# Designing a minibinder against a Ruminococcus ASCH domain protein

The site on this ASCH domain-containing protein from Ruminococcus posed a mixed chemical problem. Its tyrosines and a proline offered surfaces to bury, but they lay among lysines, an arginine, acidic side chains and small polar groups, many on loops. A binder had to cover the rings while leaving the polar groups with partners or access to water.

Target sequence: MMILTIKKQWFDMLLSGEKKEEYRDIKPYYTSRLINIGLLDKAEKPTKSSTWVIFRNGYSKNSPTFKALCMLDVKQGKTEWGAAPDTMYYTLKIKAIENGC

Starting minibinder, 90 residues: QNSSASKKERLMEEMESAKKEIEQMFQQDLSNFLERFQEMMQEHGGGSEESRMEYEEYQQYYYLAMAEEYGKELRFMHEMIEEKMEKLEQ

The binder met the target with two helices. From helix 1, Ala18 and Ile22 touched target Tyr59, while Glu21, Asp29 and Glu39 formed salt bridges. Helix 2 lay across target Pro28 and Tyr29 and brought its own Glu73, Phe76, Met77 and Met80 against target Tyr59.

Each trial mutated the best binder so far, called the working design, and was compared with it. All structures and binding changes were computed, and none was checked by measurement.

1. p.Arg36Glu + p.Met77Lys was likely a large setback. Binder Arg36, on helix 1, had only grazed target Ile35, whereas Met77, on helix 2, had rested on target Tyr59. The variant had no reliable bound arrangement. Burying a lysine's charge beside the ring may have been costly, but the effects of the two mutations could not be separated.

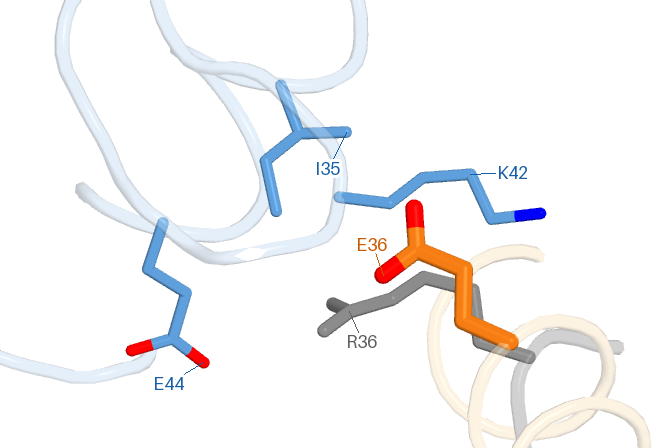
p.Arg36Glu laid onto the earlier design's pose, with the old side chain gray, the new one orange, and target Ile35, Lys42 and Glu44 blue. Each close-up shows one of several predicted models, with close polar atoms joined by dashes; the discussion ignores those that don't recur across predictions.

2. Under p.Glu21Trp + p.Tyr62Leu, predicted affinity hardly moved, and the pair was not kept. Binder position 21 traded a salt bridge with target Arg56 for packing against target Ile3, Arg56 and Tyr59. Binder Leu62 still covered target Pro28 but lacked the tyrosine's hydrogen bond to its backbone. New nonpolar contact may have offset the polar losses.

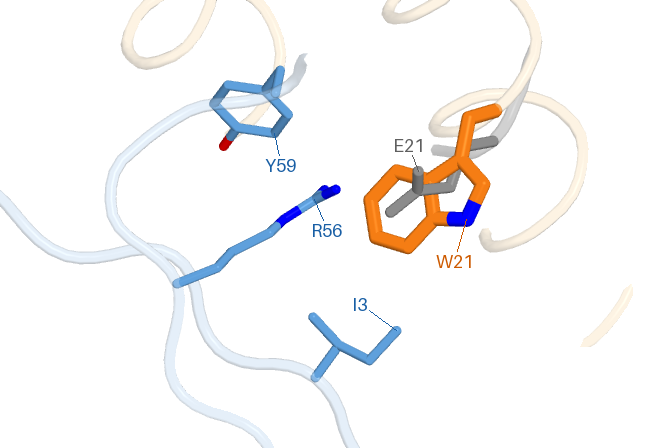
p.Glu21Trp with target Ile3, Arg56 and Tyr59.

3. p.Phe76Leu was worth a look because it left predicted binding about the same. The smaller helix 2 side chain lost target Ile6 but still reached target Thr5, Lys7 and Tyr59, and binder Glu79 gained a salt bridge to that lysine. A nonpolar group without a ring apparently sufficed here. The working design retained Phe76.

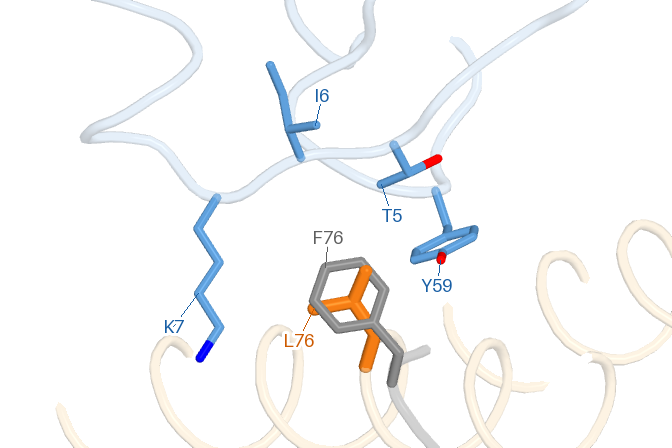
p.Phe76Leu with target Thr5, Ile6, Lys7 and Tyr59.

4. When p.Ala18Tyr + p.Tyr62Asn was introduced into the working design, predicted binding declined sharply. Binder Ala18 had sat against target Tyr59, and binder Tyr62 against target Pro28, but the variant could not be placed with confidence. A bulky ring may have crowded the first site, or a short polar amide may have left the proline uncovered.

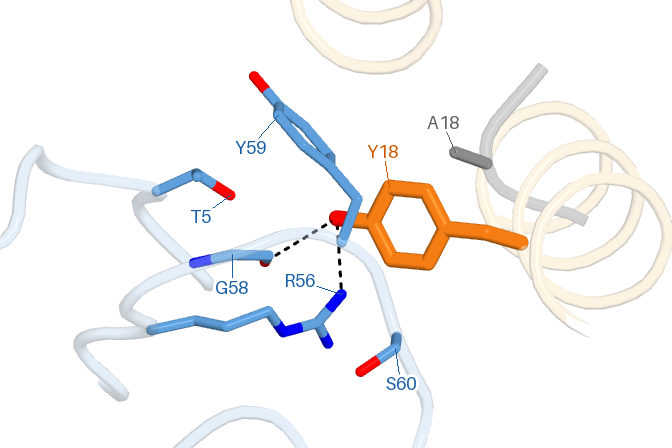
p.Ala18Tyr with target Thr5, Arg56, Gly58, Tyr59 and Ser60.

5. Variant p.Met80Glu, modelled against the target, showed a loss in affinity. The helix 2 methionine had lain against target Thr5 and Tyr59, and with glutamate no dependable complex emerged. A carboxylate there would probably have shed water without finding a compensating charge.

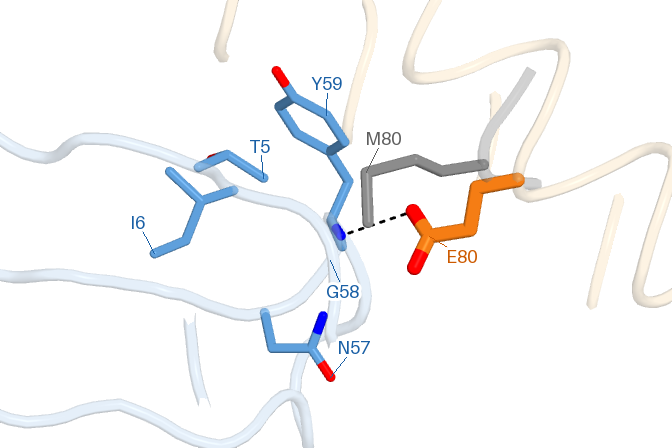
p.Met80Glu with target Thr5, Ile6, Asn57, Gly58 and Tyr59.

6. p.Glu39Arg was likely a wash, and it was not carried forward. On helix 1, a salt bridge with target Lys42 gave way to two neighbouring positive charges. Tolerance of this reversal suggested that the bridge contributed little, perhaps because water screened these flexible side chains.

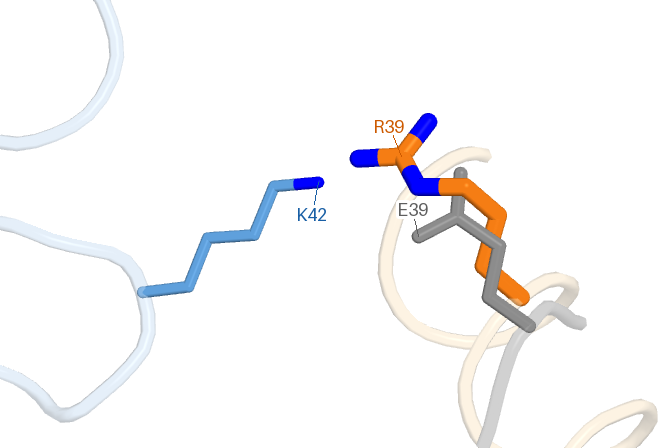
p.Glu39Arg with target Lys42.

7. Under p.Ile22Met + p.Arg36Phe, computed affinity moved steeply downward. These helix 1 positions had contacted target Tyr59 and, faintly, target Ile35, respectively. The variant's placement was uncertain. Altered packing at the tyrosine or loss of the arginine could have mattered, but the contacts did not explain so large a drop.

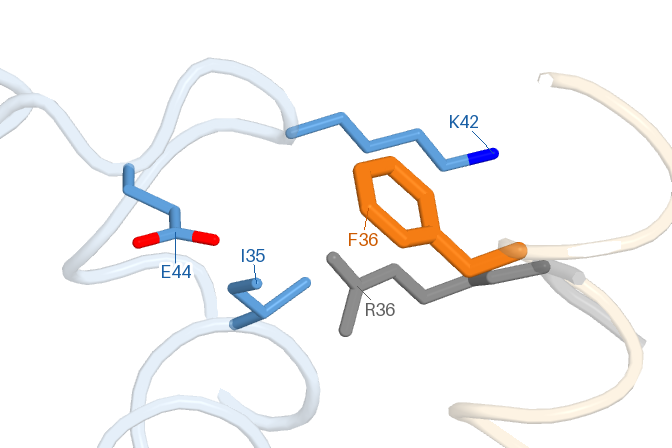
p.Arg36Phe with target Ile35, Lys42 and Glu44.

8. p.Glu69Lys + p.Tyr70Phe was notable for greatly impairing predicted binding. On helix 2, Glu69 had leaned on target Lys27 and Tyr29, and binder Tyr70 had brushed the latter. No convincing complex remained. Repulsion between the new lysine and target Lys27 was a plausible cause, though the missing tyrosine hydroxyl could also have contributed.

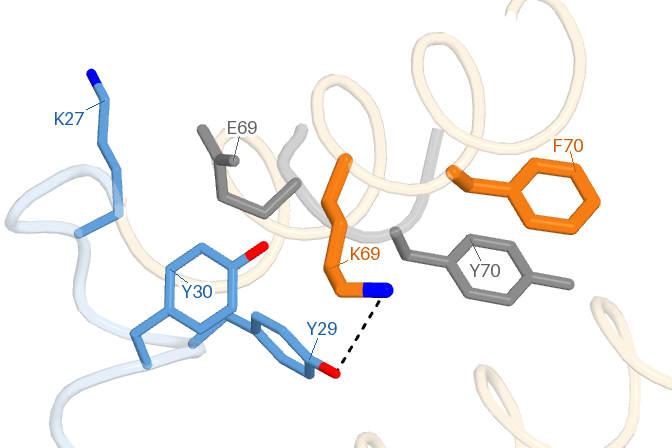
p.Glu69Lys + p.Tyr70Phe with target Lys27, Tyr29 and Tyr30.

9. When p.Arg36Tyr + p.Phe76Glu was introduced, modelled binding fell markedly. Binder Arg36 had been marginal to the interface, whereas binder Phe76 had covered target Thr5, Ile6, Lys7 and Tyr59. The variant found no clear position on the target. Glutamate probably replaced that nonpolar cover poorly, even near a lysine, although its effect was not isolated.

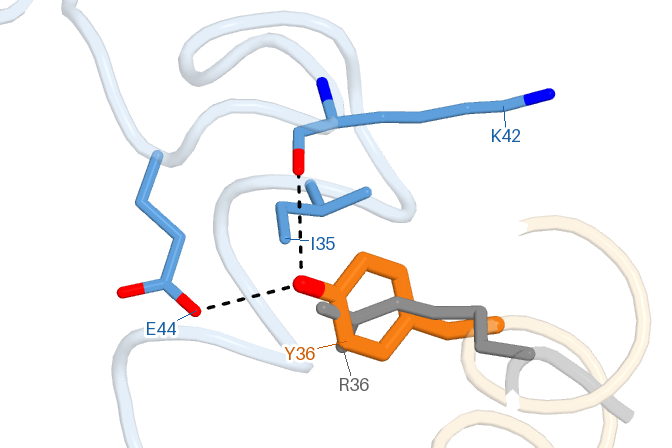
p.Arg36Tyr with target Ile35, Lys42 and Glu44.

10. Variant p.Asn32Thr + p.Met80Thr gave a large predicted loss in affinity. Binder Asn32 had lightly touched target Asn36, and binder Met80 had spanned target Thr5 and Tyr59. The new contacts could not be assigned reliably. Threonine is short and branches close to the backbone, so it may have reduced packing or destabilised either helix.

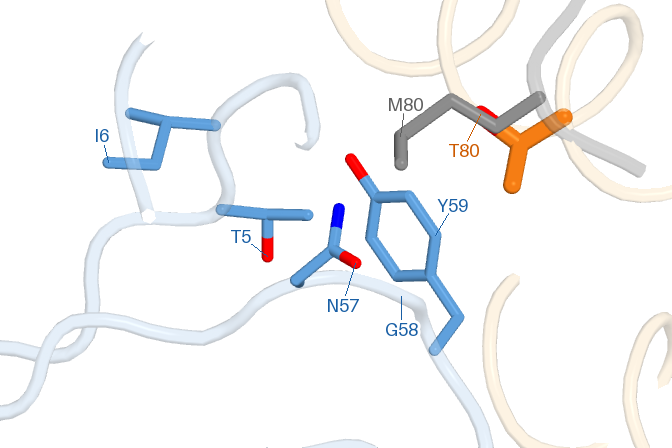
p.Met80Thr with target Thr5, Ile6, Asn57, Gly58 and Tyr59.

11. p.Met80Ile + p.Glu83Phe was likely a setback. It replaced the same methionine along with a helix 2 glutamate that just reached target Lys7, and left the binding geometry unresolved. Isoleucine, though nonpolar, may have lacked methionine's flexible reach toward target Tyr59, but the added phenylalanine could equally have been responsible.

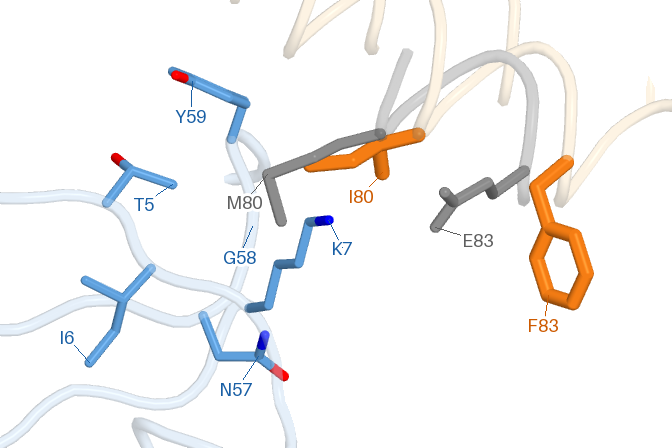
p.Met80Ile + p.Glu83Phe with target Thr5, Ile6, Lys7, Asn57, Gly58 and Tyr59.

12. Under p.Phe76Tyr, expected affinity moved downward. One hydroxyl was added to the ring that had nestled against target Thr5, Ile6, Lys7 and Tyr59, and the complex became uncertain. Since leucine had been tolerated, this spot seemed to accept a smaller nonpolar group more readily than extra length or polarity. The working design was still the starting sequence.

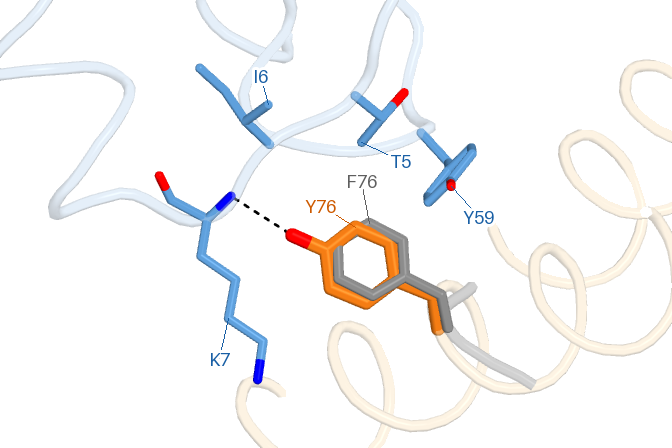
p.Phe76Tyr with target Thr5, Ile6, Lys7 and Tyr59.

13. p.Ile22Leu + p.Ile81Phe was worth a look because it improved predicted binding. On helix 1, Leu22 preserved contact with target Tyr59. On helix 2, Phe81 reached the same ring, where isoleucine had made no lasting target contact. Binder Glu14 and Glu73 gained hydrogen bonds to target Ser60 and Tyr29, respectively, while binder Tyr62 lost its bond to the target backbone. Fuller enclosure of target Tyr59 plausibly helped, though neither mutation was tested alone. Both entered the working design.

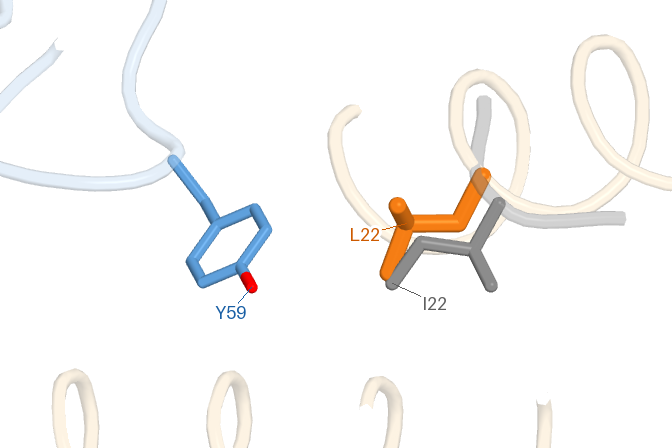
p.Ile22Leu with target Tyr59.

14. When p.Glu21Arg + p.Phe33Ala was introduced into that design, predicted binding improved. Binder Glu21 had by then no steady partner, whereas arginine hydrogen-bonded to the backbone of target Tyr59 and lay along target Lys61 despite their like charges. Binder position 33 skimmed target Ser32 before and after, and binder Leu22 lost contact with target Tyr59. Arginine's long reach to the loop backbone may have explained the gain, although the alanine could have contributed. Both were kept.

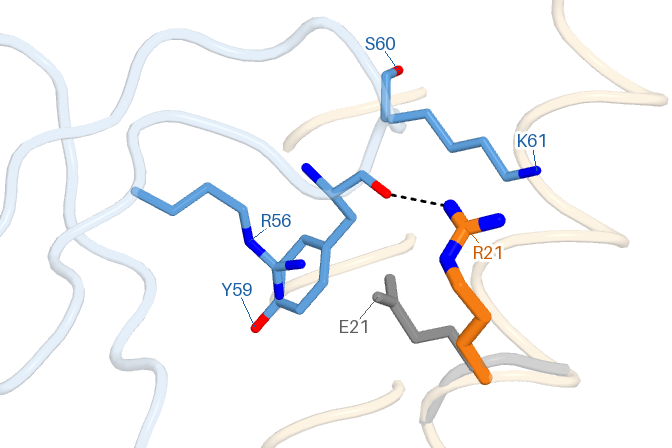
p.Glu21Arg with target Arg56, Tyr59, Ser60 and Lys61.

15. Variant p.Glu73Val showed a large computed loss in affinity. This helix 2 glutamate had hydrogen-bonded to target Tyr29 and Tyr59, pressed against the latter, and formed a salt bridge with target Arg33. Valine could supply none of the polar interactions, and no credible complex resulted. The carboxylate appeared to tie the target's helix and loop into one binding surface.

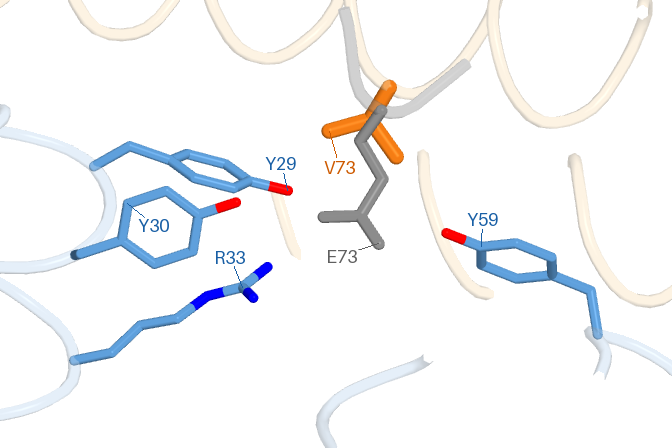
p.Glu73Val laid onto the earlier design's pose, with target Tyr29, Tyr30, Arg33 and Tyr59.

16. p.Glu14Lys was likely a major setback. The helix 1 glutamate had hydrogen-bonded to target Ser60, whereas lysine merely brushed target Ser60 and Asn62. Binder Glu73 also lost its salt bridge to target Arg33, and binder Phe81 left target Tyr59. A hydrogen-bond acceptor at this end may have helped to seat the wider interface.

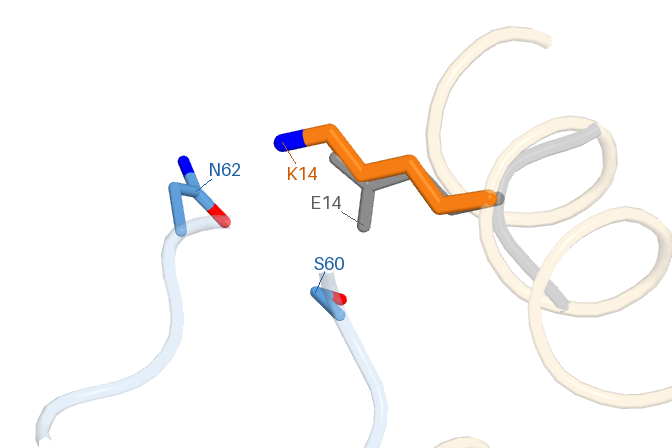
p.Glu14Lys with target Ser60 and Asn62.

17. Under p.Glu69Tyr + p.Lys84Pro, predicted affinity dropped steeply. Binder Glu69 had touched target Lys27 and Tyr29, close to the like charge of target Asp25. The tyrosine instead met target Tyr29 and Tyr30 and hydrogen-bonded to target Arg33. Binder Pro84 lost the lysine's hydrogen bond to target Ser60. The binder shifted, gaining contacts with target Tyr29 and Tyr59 but giving up others with target Pro28, Ile35 and Lys42. Proline may have distorted helix 2, or the new ring may have forced a poorer fit.

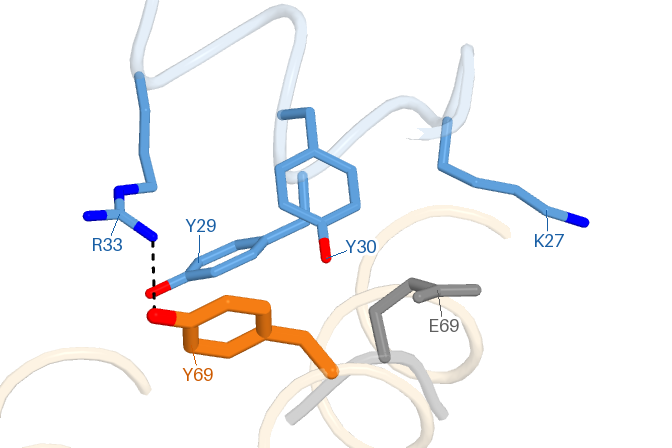
p.Glu69Tyr with target Lys27, Tyr29, Tyr30 and Arg33.

18. p.Asp29Ser was notable for improving modelled binding. This helix 1 position exchanged a salt bridge with target Arg33 for a backbone hydrogen bond to target Ser32, and binder Met25 settled onto target Tyr29. A small neutral residue may have allowed a closer fit, while target Arg33 still had binder Glu73 as a partner. The mutation was carried forward.

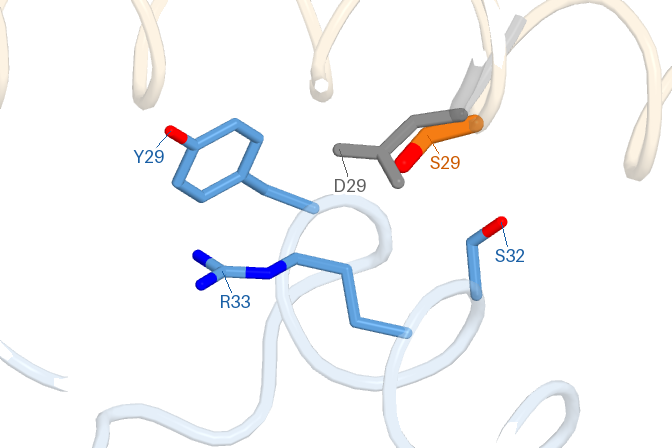
p.Asp29Ser with target Tyr29, Ser32 and Arg33.

19. When p.Tyr62Phe + p.Glu73Val was introduced, predicted binding declined severely. Binder Tyr62 had covered target Pro28, and binder Glu73 had linked target Tyr29, Arg33 and Tyr59. The variant had no trustworthy placement. Valine alone had already caused a large loss, so this result said little about the phenylalanine.

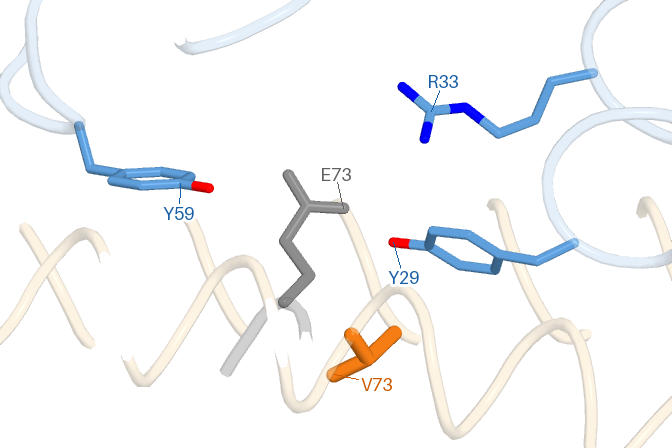
p.Glu73Val laid onto the earlier design's pose, with target Tyr29, Arg33 and Tyr59.

The best design overall came from trial 18 and carried p.Glu21Arg + p.Ile22Leu + p.Asp29Ser + p.Phe33Ala + p.Ile81Phe. It was predicted to bind far better than the starting design, through a confidently modelled interface.

Final sequence: QNSSASKKERLMEEMESAKKRLEQMFQQSLSNALERFQEMMQEHGGGSEESRMEYEEYQQYYYLAMAEEYGKELRFMHEMFEEKMEKLEQ

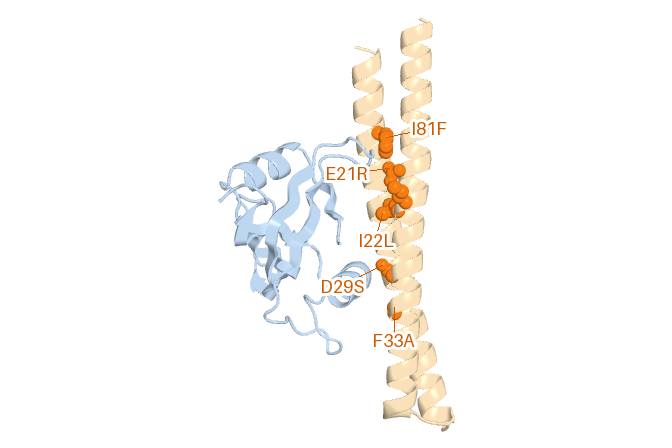
The whole final complex, with the target pale blue, the binder pale orange and side chains that differ from the start as orange spheres.

The predictions favored a nonpolar enclosure for target Tyr59, built from binder Ala18, Phe76, Met77, Met80 and Phe81, with leucine also tolerated at 76. Alongside it, they favored binder Glu73 linking target Tyr29, Arg33 and Tyr59, binder Glu14 bonding to target Ser60, and a small neutral serine at binder position 29. Binder Phe81 and the backbone-bonding Arg21 were supported only together with their companions, Leu22 and Ala33. Tyrosine at binder position 62 covered target Pro28, and leucine appeared able to do so too, while the charge at binder position 39 mattered little.

The clearest things to avoid in the binder were added polarity at 76, a negative charge at 80, a positive charge at 14 and removal of the carboxylate at 73. On the weaker evidence of paired mutations, the predictions also disfavored bulk at 18, replacement of Arg36, lysine at 69 or 77, threonine or isoleucine at 80, and proline within helix 2.